User: The target is a phosphopantetheine-binding protein from Actinomycetes, or possibly one domain of it, and the design is a 79-residue minibinder.

Target sequence: MDGLPLTSSGKLDRNALPAPEQSTTATGRGPRDHTEEVLCRLFAELLGVDEVGIDVDFFEHGGHSLLATRLIGRIRKELKVDVKVTMVFRSPTVAQLAAQIEKLSTSSRPQLRPMNV

Starting binder: MTEKEKLEYVRKNARDGYEYNKKNGVKLAFSEETFDKAANGDKKKALKLKDRVEKKSGMSVEELKGKPKAFLSALALLQ

Folding the sequences together gives this model.
């Protein structure tokens, strides 16, 4: 049985058999850090679903250019990072986008600056 | 993909791109006429669509071909 009831983080694998309970209703692996948590929430809100896993592709699951523009605005507001729409196209999952955002956070205009990068 | 093949992919999908974005209420960068002419073989219009898609998405048509919903989304007005 490849399915697992739940991870300790409350995330569901995309190979899960119908377990009794799952912590996500959309799909897949759950967020692993704060940036991924924020992005999963934003994806879910914009795509109109309860939750998303970090491997859910924004465009494959109902995203389009208008929603991508809104996502960027939300990311700027909540994560203080100026993400370009090209980055969303190149990194359309939460996992991918979070990784790119972390790189920008260390080199973006000052919002929160690490002391020793 | 060659540039000719990229242009042909854009041309073949121009109508679907128009309809996809219109259905989702997304504003398009070009008129319906532009998409129609591209779909019907107008090379200049197809090139206009190709250049816009690649510039705004930051991805080549070859890269987008493997992600059809992303490709169709990239035909919209991206701001």
């Amino acid at each position: 049985m490849d399915g697992l009831p739940l991870t300790s983080s409350g995330k569901l694998d995309r190979n899960a058999l119908p377990a009794p309970e799952q912590s996500t209703t959309a799909t897949g692996r759950g967020p692993r850090d704060h940036t991924e948590e924020v992005l999963c929430r934003l994806f879910a809100e914009l795509l109109g679903v309860d939750e998303v896993g970090i491997d859910v592709d924004f465009f494959e699951h109902g995203g389009h250019s208008l929603l991508a523009t809104r996502l960027i605005g939300r990311i700027r507001k909540e994560l203080k990072v100026d993400v370009k729409v090209t980055m969303v196209f190149r990194s359309p999952t939460v996992a991918q986008l979070a990784a790119q955002i972390e790189k920008l956070s260390t080199s973006s205009r000052p919002q929160l600056r690490p002391m020793n990068v | 993909m060659t540039e000719k093949e990229k242009l042909e992919y854009v041309r073949k999908n121009a109508r679907d791109g128009y309809e996809y974005n219109k259905k989702n209420g997304v504003k398009l960068a070009f008129s319906e006429e532009t998409f129609d002419k591209a779909a019907n073989g107008d090379k200049k219009k197809a090139l206009k669509l190709k250049d816009r898609v690649e510039k705004k998405s930051g991805m080549s048509v070859e890269e987008l071909k493997g992600k059809p919903k992303a490709f169709l989304s990239a035909l919209a007005l991206l701001q």

What does the site look like?

Model: It combines the target's aromatic F59, H64 and F89 with its charged D57, E60 and R90. The binder's fourth helix lies against F59 and F89, while its N24 and V26 meet target H64. Binder E63 and K67 form salt bridges to target R90 and D57, respectively. All structures and binding outcomes here are computed, not measured.

User: The first trial changes A to E at position 74, where the binder's fourth helix rests on target F89. Is that a predicted upgrade or downgrade?

Model: A large downgrade, with no reliable bound arrangement. Glutamate probably pays a heavy price for shedding water beside a nonpolar ring. The starting design remains the baseline, the best so far, on which each trial builds.

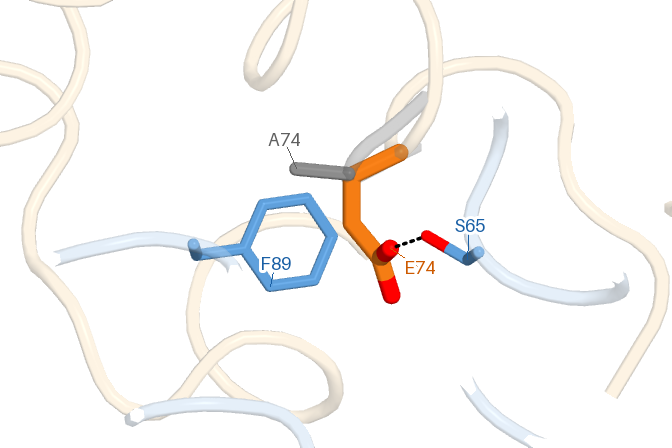
A to E at position 74 near target S65 and F89, with the old side chain gray, the new one orange and target residues blue. The close-ups each come from a single predicted structure, whose polar contacts are dashed; the discussion ignores those that don't recur across predictions.

User: In the same helix, binder K69 touches target F59 and E60. Choose a label for K to N at position 69: beneficial, detrimental or neutral.

Model: Detrimental, in the prediction. Asparagine keeps target F59 but loses E60, although binder L77 gains contact with target F89. A long, positive side chain may suit the acidic E60 better.

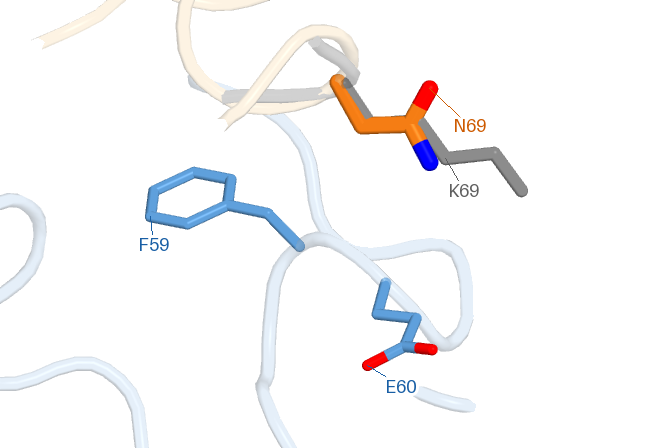
K to N at position 69, with target F59 and E60.

User: Next come Y to W at position 20 and S to D at position 57. Y20, in the first helix, grazes target F59 and G63; S57, in the third, sits against target F89. Does this variant outperform the baseline?

Model: No, it is predicted to do far worse and cannot be placed confidently. Either a charge beside target F89 or the bulkier tryptophan could be responsible.

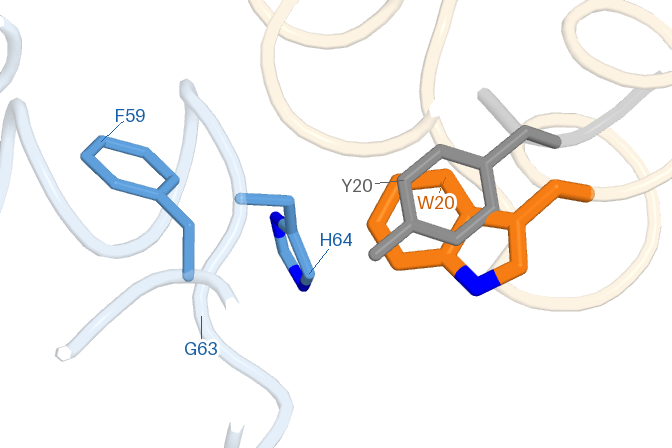
Y to W at position 20, with target F59, G63 and H64.

User: Take L to F at position 64 with S to A at position 73. Loop residue L64 has no consistent target contact. S73, in the fourth helix, touches target F59, H64 and F89, with a backbone hydrogen bond to S65. Is predicted binding increased, decreased or unchanged?

Model: Increased, and both mutations enter the baseline. Binder F64 reaches target F89, and A73 keeps the serine's contacts. Binder A70 gains a backbone hydrogen bond to target E60 but leaves F89, and binder K69 leaves target F59. Added aromatic packing is a plausible reason, though neither mutation is tested alone.

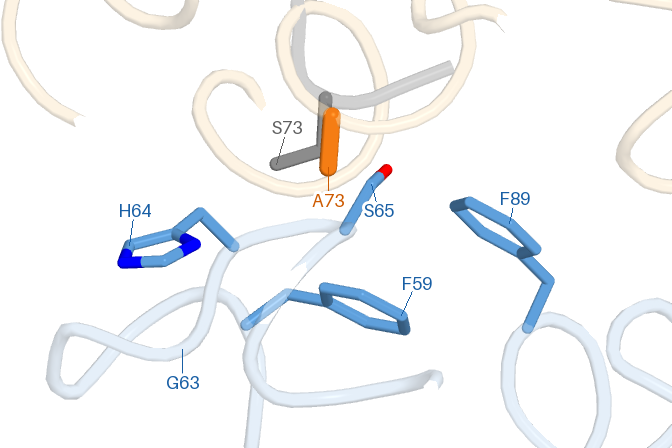
S to A at position 73, with target F59, H64, S65 and F89.

User: In the binder's loop, G58 makes a backbone hydrogen bond to target R90, and K67 now only brushes target D57, E60 and P92. Do G to R at position 58 and K to L at position 67 raise, lower or preserve binding?

Model: They sharply lower predicted binding, leaving no convincing complex. Arginine might repel target R90 or strain the loop, while leucine removes a positive charge near acidic residues.

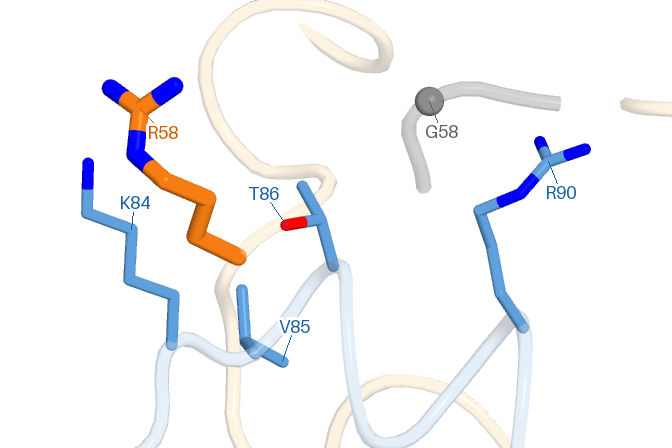
G to R at position 58, overlaid on the baseline pose, with target K84, V85, T86 and R90.

User: What about A to I at position 46, in the third helix, with L to F at position 72, in the fourth? Neither original residue steadily touches the target. Upgrade or downgrade?

Model: A predicted upgrade, so both are carried forward. The new residues also lack steady target contacts. Binder Y20 and A73 lose their hydrogen bonds to target G63 and S65, respectively, and binder L78 loses target L66. The contacts do not explain this gain.

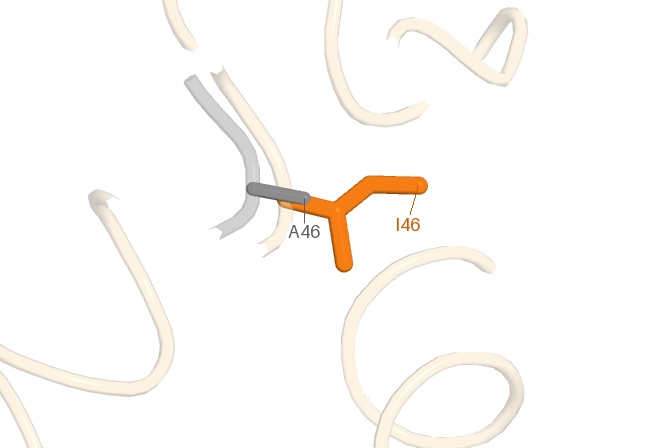
A to I at position 46, with no target residue close enough to draw.

User: Binder loop residue M59 lies against target F89 and R90, and binder K69 meets target E60 through packing and a backbone hydrogen bond. Is M to I at position 59 with K to A at position 69 beneficial, detrimental or neutral?

Model: Detrimental, as modelled. I59 keeps only target R90, while A69 touches target F59 and E60. Backbone hydrogen bonds from binder G58 to target R90 and binder A70 to target E60 disappear. Binder S57 gains one to target T86, and binder A70 regains target F89. These gains may not repay the loss of methionine's reach and lysine's charge.

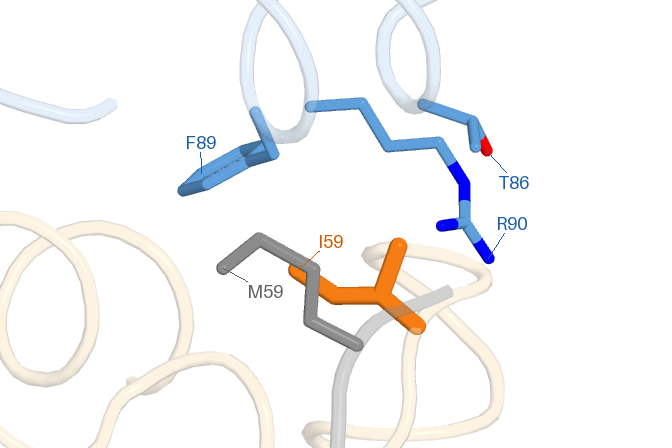
M to I at position 59, with target T86, F89 and R90.

User: The next trial pairs K to R at position 67 with A to I at position 74. The lysine skims target E60, and the alanine contacts target F89. Does it outperform the baseline?

Model: No, predicted performance is on par, and the baseline stays. R67 forms a salt bridge with target D57 and a hydrogen bond to the backbone of target F89. I74 still touches that residue, but binder S57 no longer does. Gains and losses may cancel.

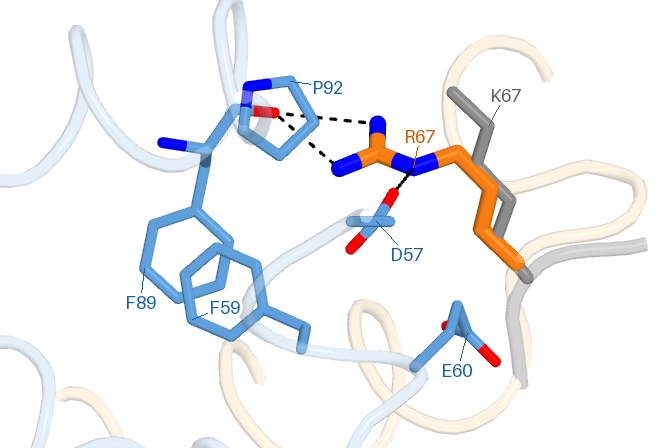
K to R at position 67, with target D57, E60 and F89.

User: Binder S57 and F64 both lean on target F89. Classify binding after S to R at position 57 and F to W at position 64: increased, decreased or unchanged?

Model: Greatly decreased in the prediction, with no dependable placement. Two larger side chains may overcrowd the space around target F89.

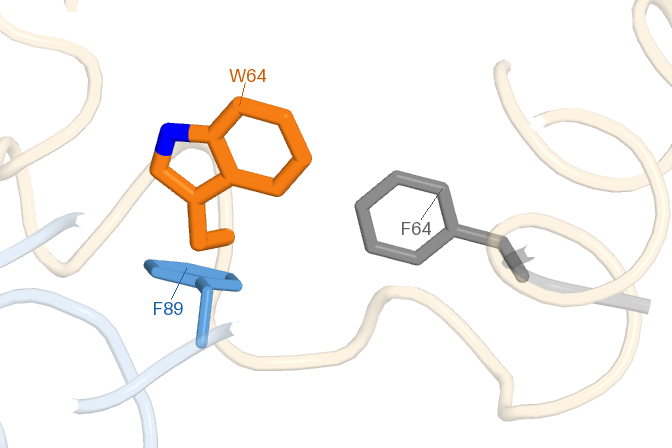
F to W at position 64, overlaid on the baseline pose, with target F89.

User: Binder N24, in the first helix, touches target H64, and binder A74 touches target F89. Do N to Q at position 24 and A to Y at position 74 raise, lower or preserve binding?

Model: They lower computed binding a great deal, and no clear docking emerges. Position 74 accepts isoleucine in an earlier pair, but tyrosine may be too large. The glutamine could also contribute.

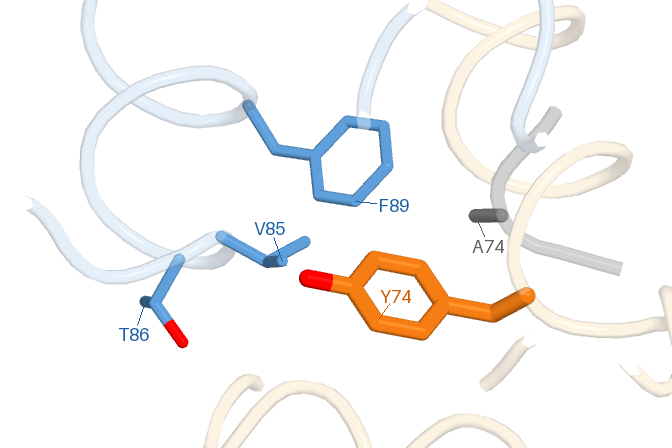
A to Y at position 74, with target V85, T86 and F89.

User: Binder K56, in the third helix, lightly contacts target V85 and T86. Is K to V at position 56 an upgrade or a downgrade?

Model: A predicted upgrade, and it joins the baseline. V56 packs against target F89. Binder L78 gains target S65 and V85, while binder L77 loses target F89. A compact nonpolar side chain probably suits this aromatic surface better than a flexible, charged one.

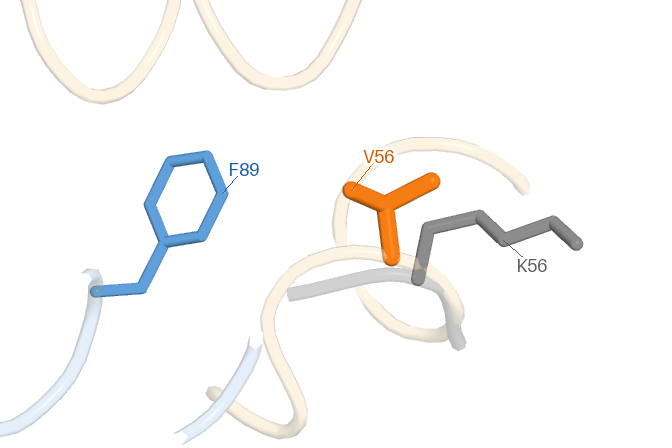
K to V at position 56, with target F89.

User: Binder loop residue E63 forms a salt bridge with target R90, and binder A73 nestles among target F59, H64, S65 and F89. Label E to S at position 63 with A to V at position 73: beneficial, detrimental or neutral.

Model: Detrimental, by prediction. S63 has no steady target contact, while V73 keeps alanine's partners. Binder K69 gains a hydrogen bond to the backbone of target E60, and binder L78 loses target V85. The missing salt bridge is a likely cause, though valine's bulk may matter too.

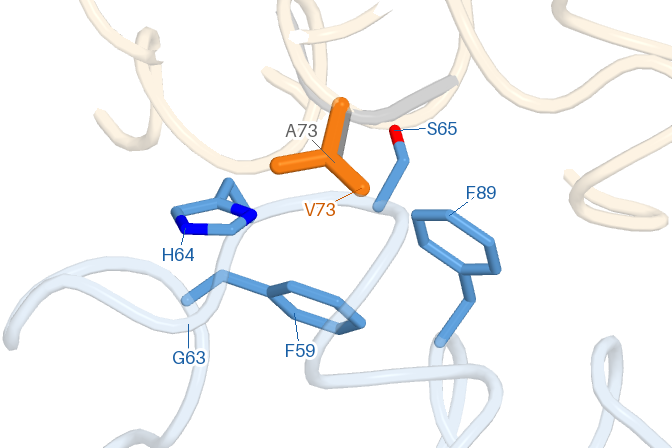
A to V at position 73, with target F59, H64, S65 and F89.

User: Consider V to S at position 26 and P to V at position 68. V26, in a loop, rests on target H64; P68, at the start of the fourth helix, grazes target E60. Does this outperform the baseline?

Model: No, it falls far short in the prediction, with no trustworthy bound structure. Serine may weaken packing on target H64, and losing proline may unsettle the start of the helix.

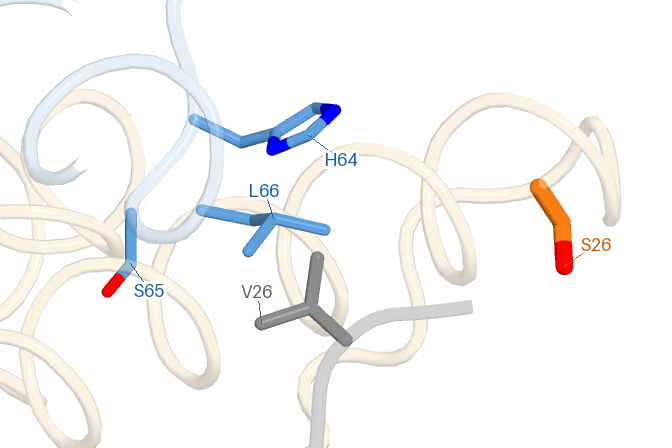
V to S at position 26, overlaid on the baseline pose, with target H64, S65 and L66.

User: Binder P68 and loop residue A76 only brush target E60 and S65, respectively. With P to L at position 68 and A to L at position 76, is binding increased, decreased or unchanged?

Model: Predicted binding is greatly decreased, and the binder's position becomes uncertain. Such light contacts explain little, so altered backbone shape or added bulk may be responsible.

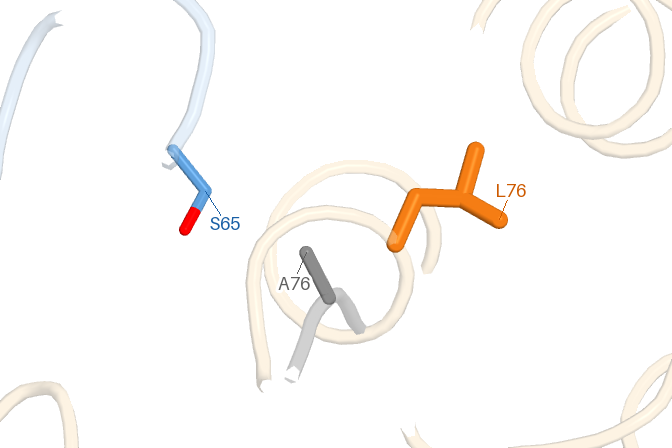
A to L at position 76, overlaid on the baseline pose, with target S65.

User: Now P to V at position 68, beside target E60, comes with A to G at position 70. A70 touches target F59 and makes a backbone hydrogen bond to E60. Does the pair raise, lower or preserve binding?

Model: It lowers modelled binding steeply, giving no credible complex. Glycine removes a packing methyl group and tends to destabilize helices, which may compound the loss of proline.

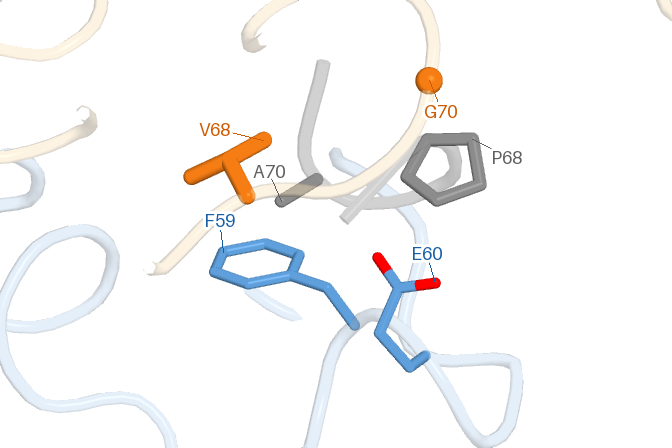
P to V at position 68 and A to G at position 70, overlaid on the baseline pose, with target F59 and E60.

User: Binder K69 packs and hydrogen-bonds with target E60, while binder loop residue L77 skims target S65. Is K to E at position 69 with L to V at position 77 an upgrade or a downgrade?

Model: A large predicted downgrade, without a reliable placement. Repulsion from target E60 is plausible and fits the milder setbacks with uncharged residues at position 69, though the valine's share is unknown.

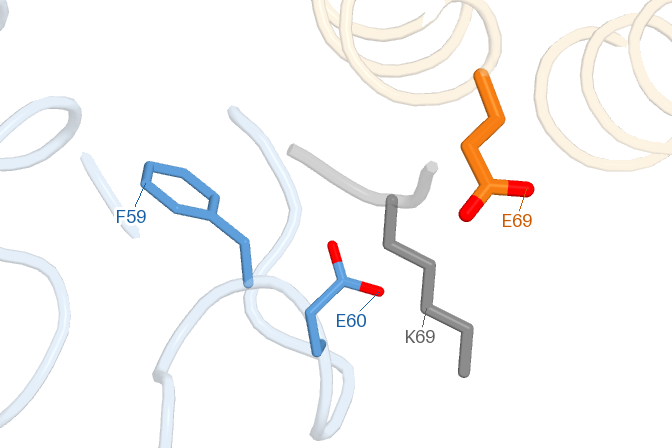
K to E at position 69, overlaid on the baseline pose, with target F59 and E60.

User: Taken alone, is P to S at position 68, where proline lightly touches target E60, beneficial, detrimental or neutral?

Model: Strongly detrimental in the prediction, with no well-defined complex. This isolates the proline, and every variant replacing it fares similarly. Its rigid ring probably sets the turn into the fourth helix.

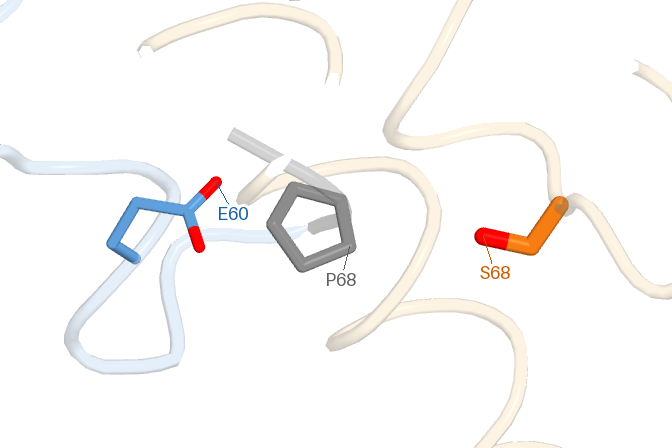
P to S at position 68, overlaid on the baseline pose, with target E60.

User: Binder S57 contacts target F89, and binder K67 grazes target D57, E60 and P92. Does S to T at position 57 with K to D at position 67 outperform the baseline?

Model: No, it is predicted to underperform badly, and its docking is unresolved. Aspartate may be repelled by target D57 and E60, and threonine's branch may crowd F89.

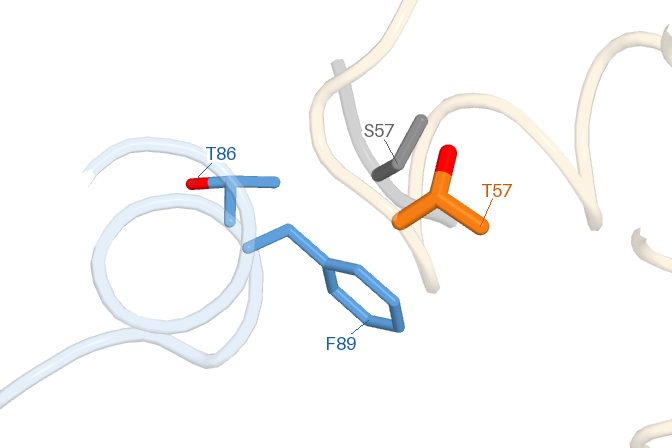
S to T at position 57, overlaid on the baseline pose, with target T86 and F89.

User: Which design comes out best overall?

Model: The one combining A to I at position 46, K to V at position 56, L to F at position 64, L to F at position 72 and S to A at position 73. Its predicted binding is far better than the starting design's, and its interface is modelled with confidence.

Final binder: MTEKEKLEYVRKNARDGYEYNKKNGVKLAFSEETFDKAANGDKKKILKLKDRVEKVSGMSVEEFKGKPKAFFAALALLQ

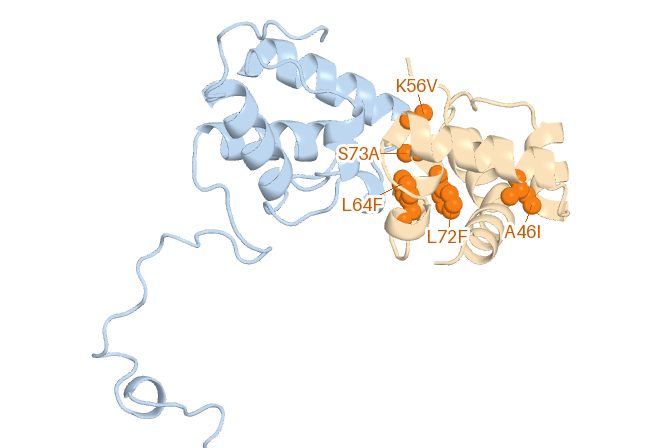
The final complex, with the target pale blue, the binder pale orange and side chains that differ from the start as orange spheres.

User: What does this target want from a binder?

Model: The predictions favor close, mostly nonpolar packing around target F89, supplied by binder V56, S57, M59, F64, A73 and A74. Binder A70 and A73 cover target F59, binder N24 and V26 meet target H64, and binder L78 reaches target S65 and V85.

Around that core, they favor complementary charges, with binder E63 facing target R90 and binder K69 beside target E60. They also favor proline at binder position 68 despite its slight contact, and possibly glycine at 58. Binder I46 and F72 help as a pair, for reasons the contacts do not reveal.

They disfavor replacing that proline, shortening K69 to asparagine or putting glutamate at binder position 74. With less certainty, because the mutations come in pairs, they also argue against acidic residues at binder positions 57, 67 and 69, and against very large side chains at 57, 64 and 74, around target F89.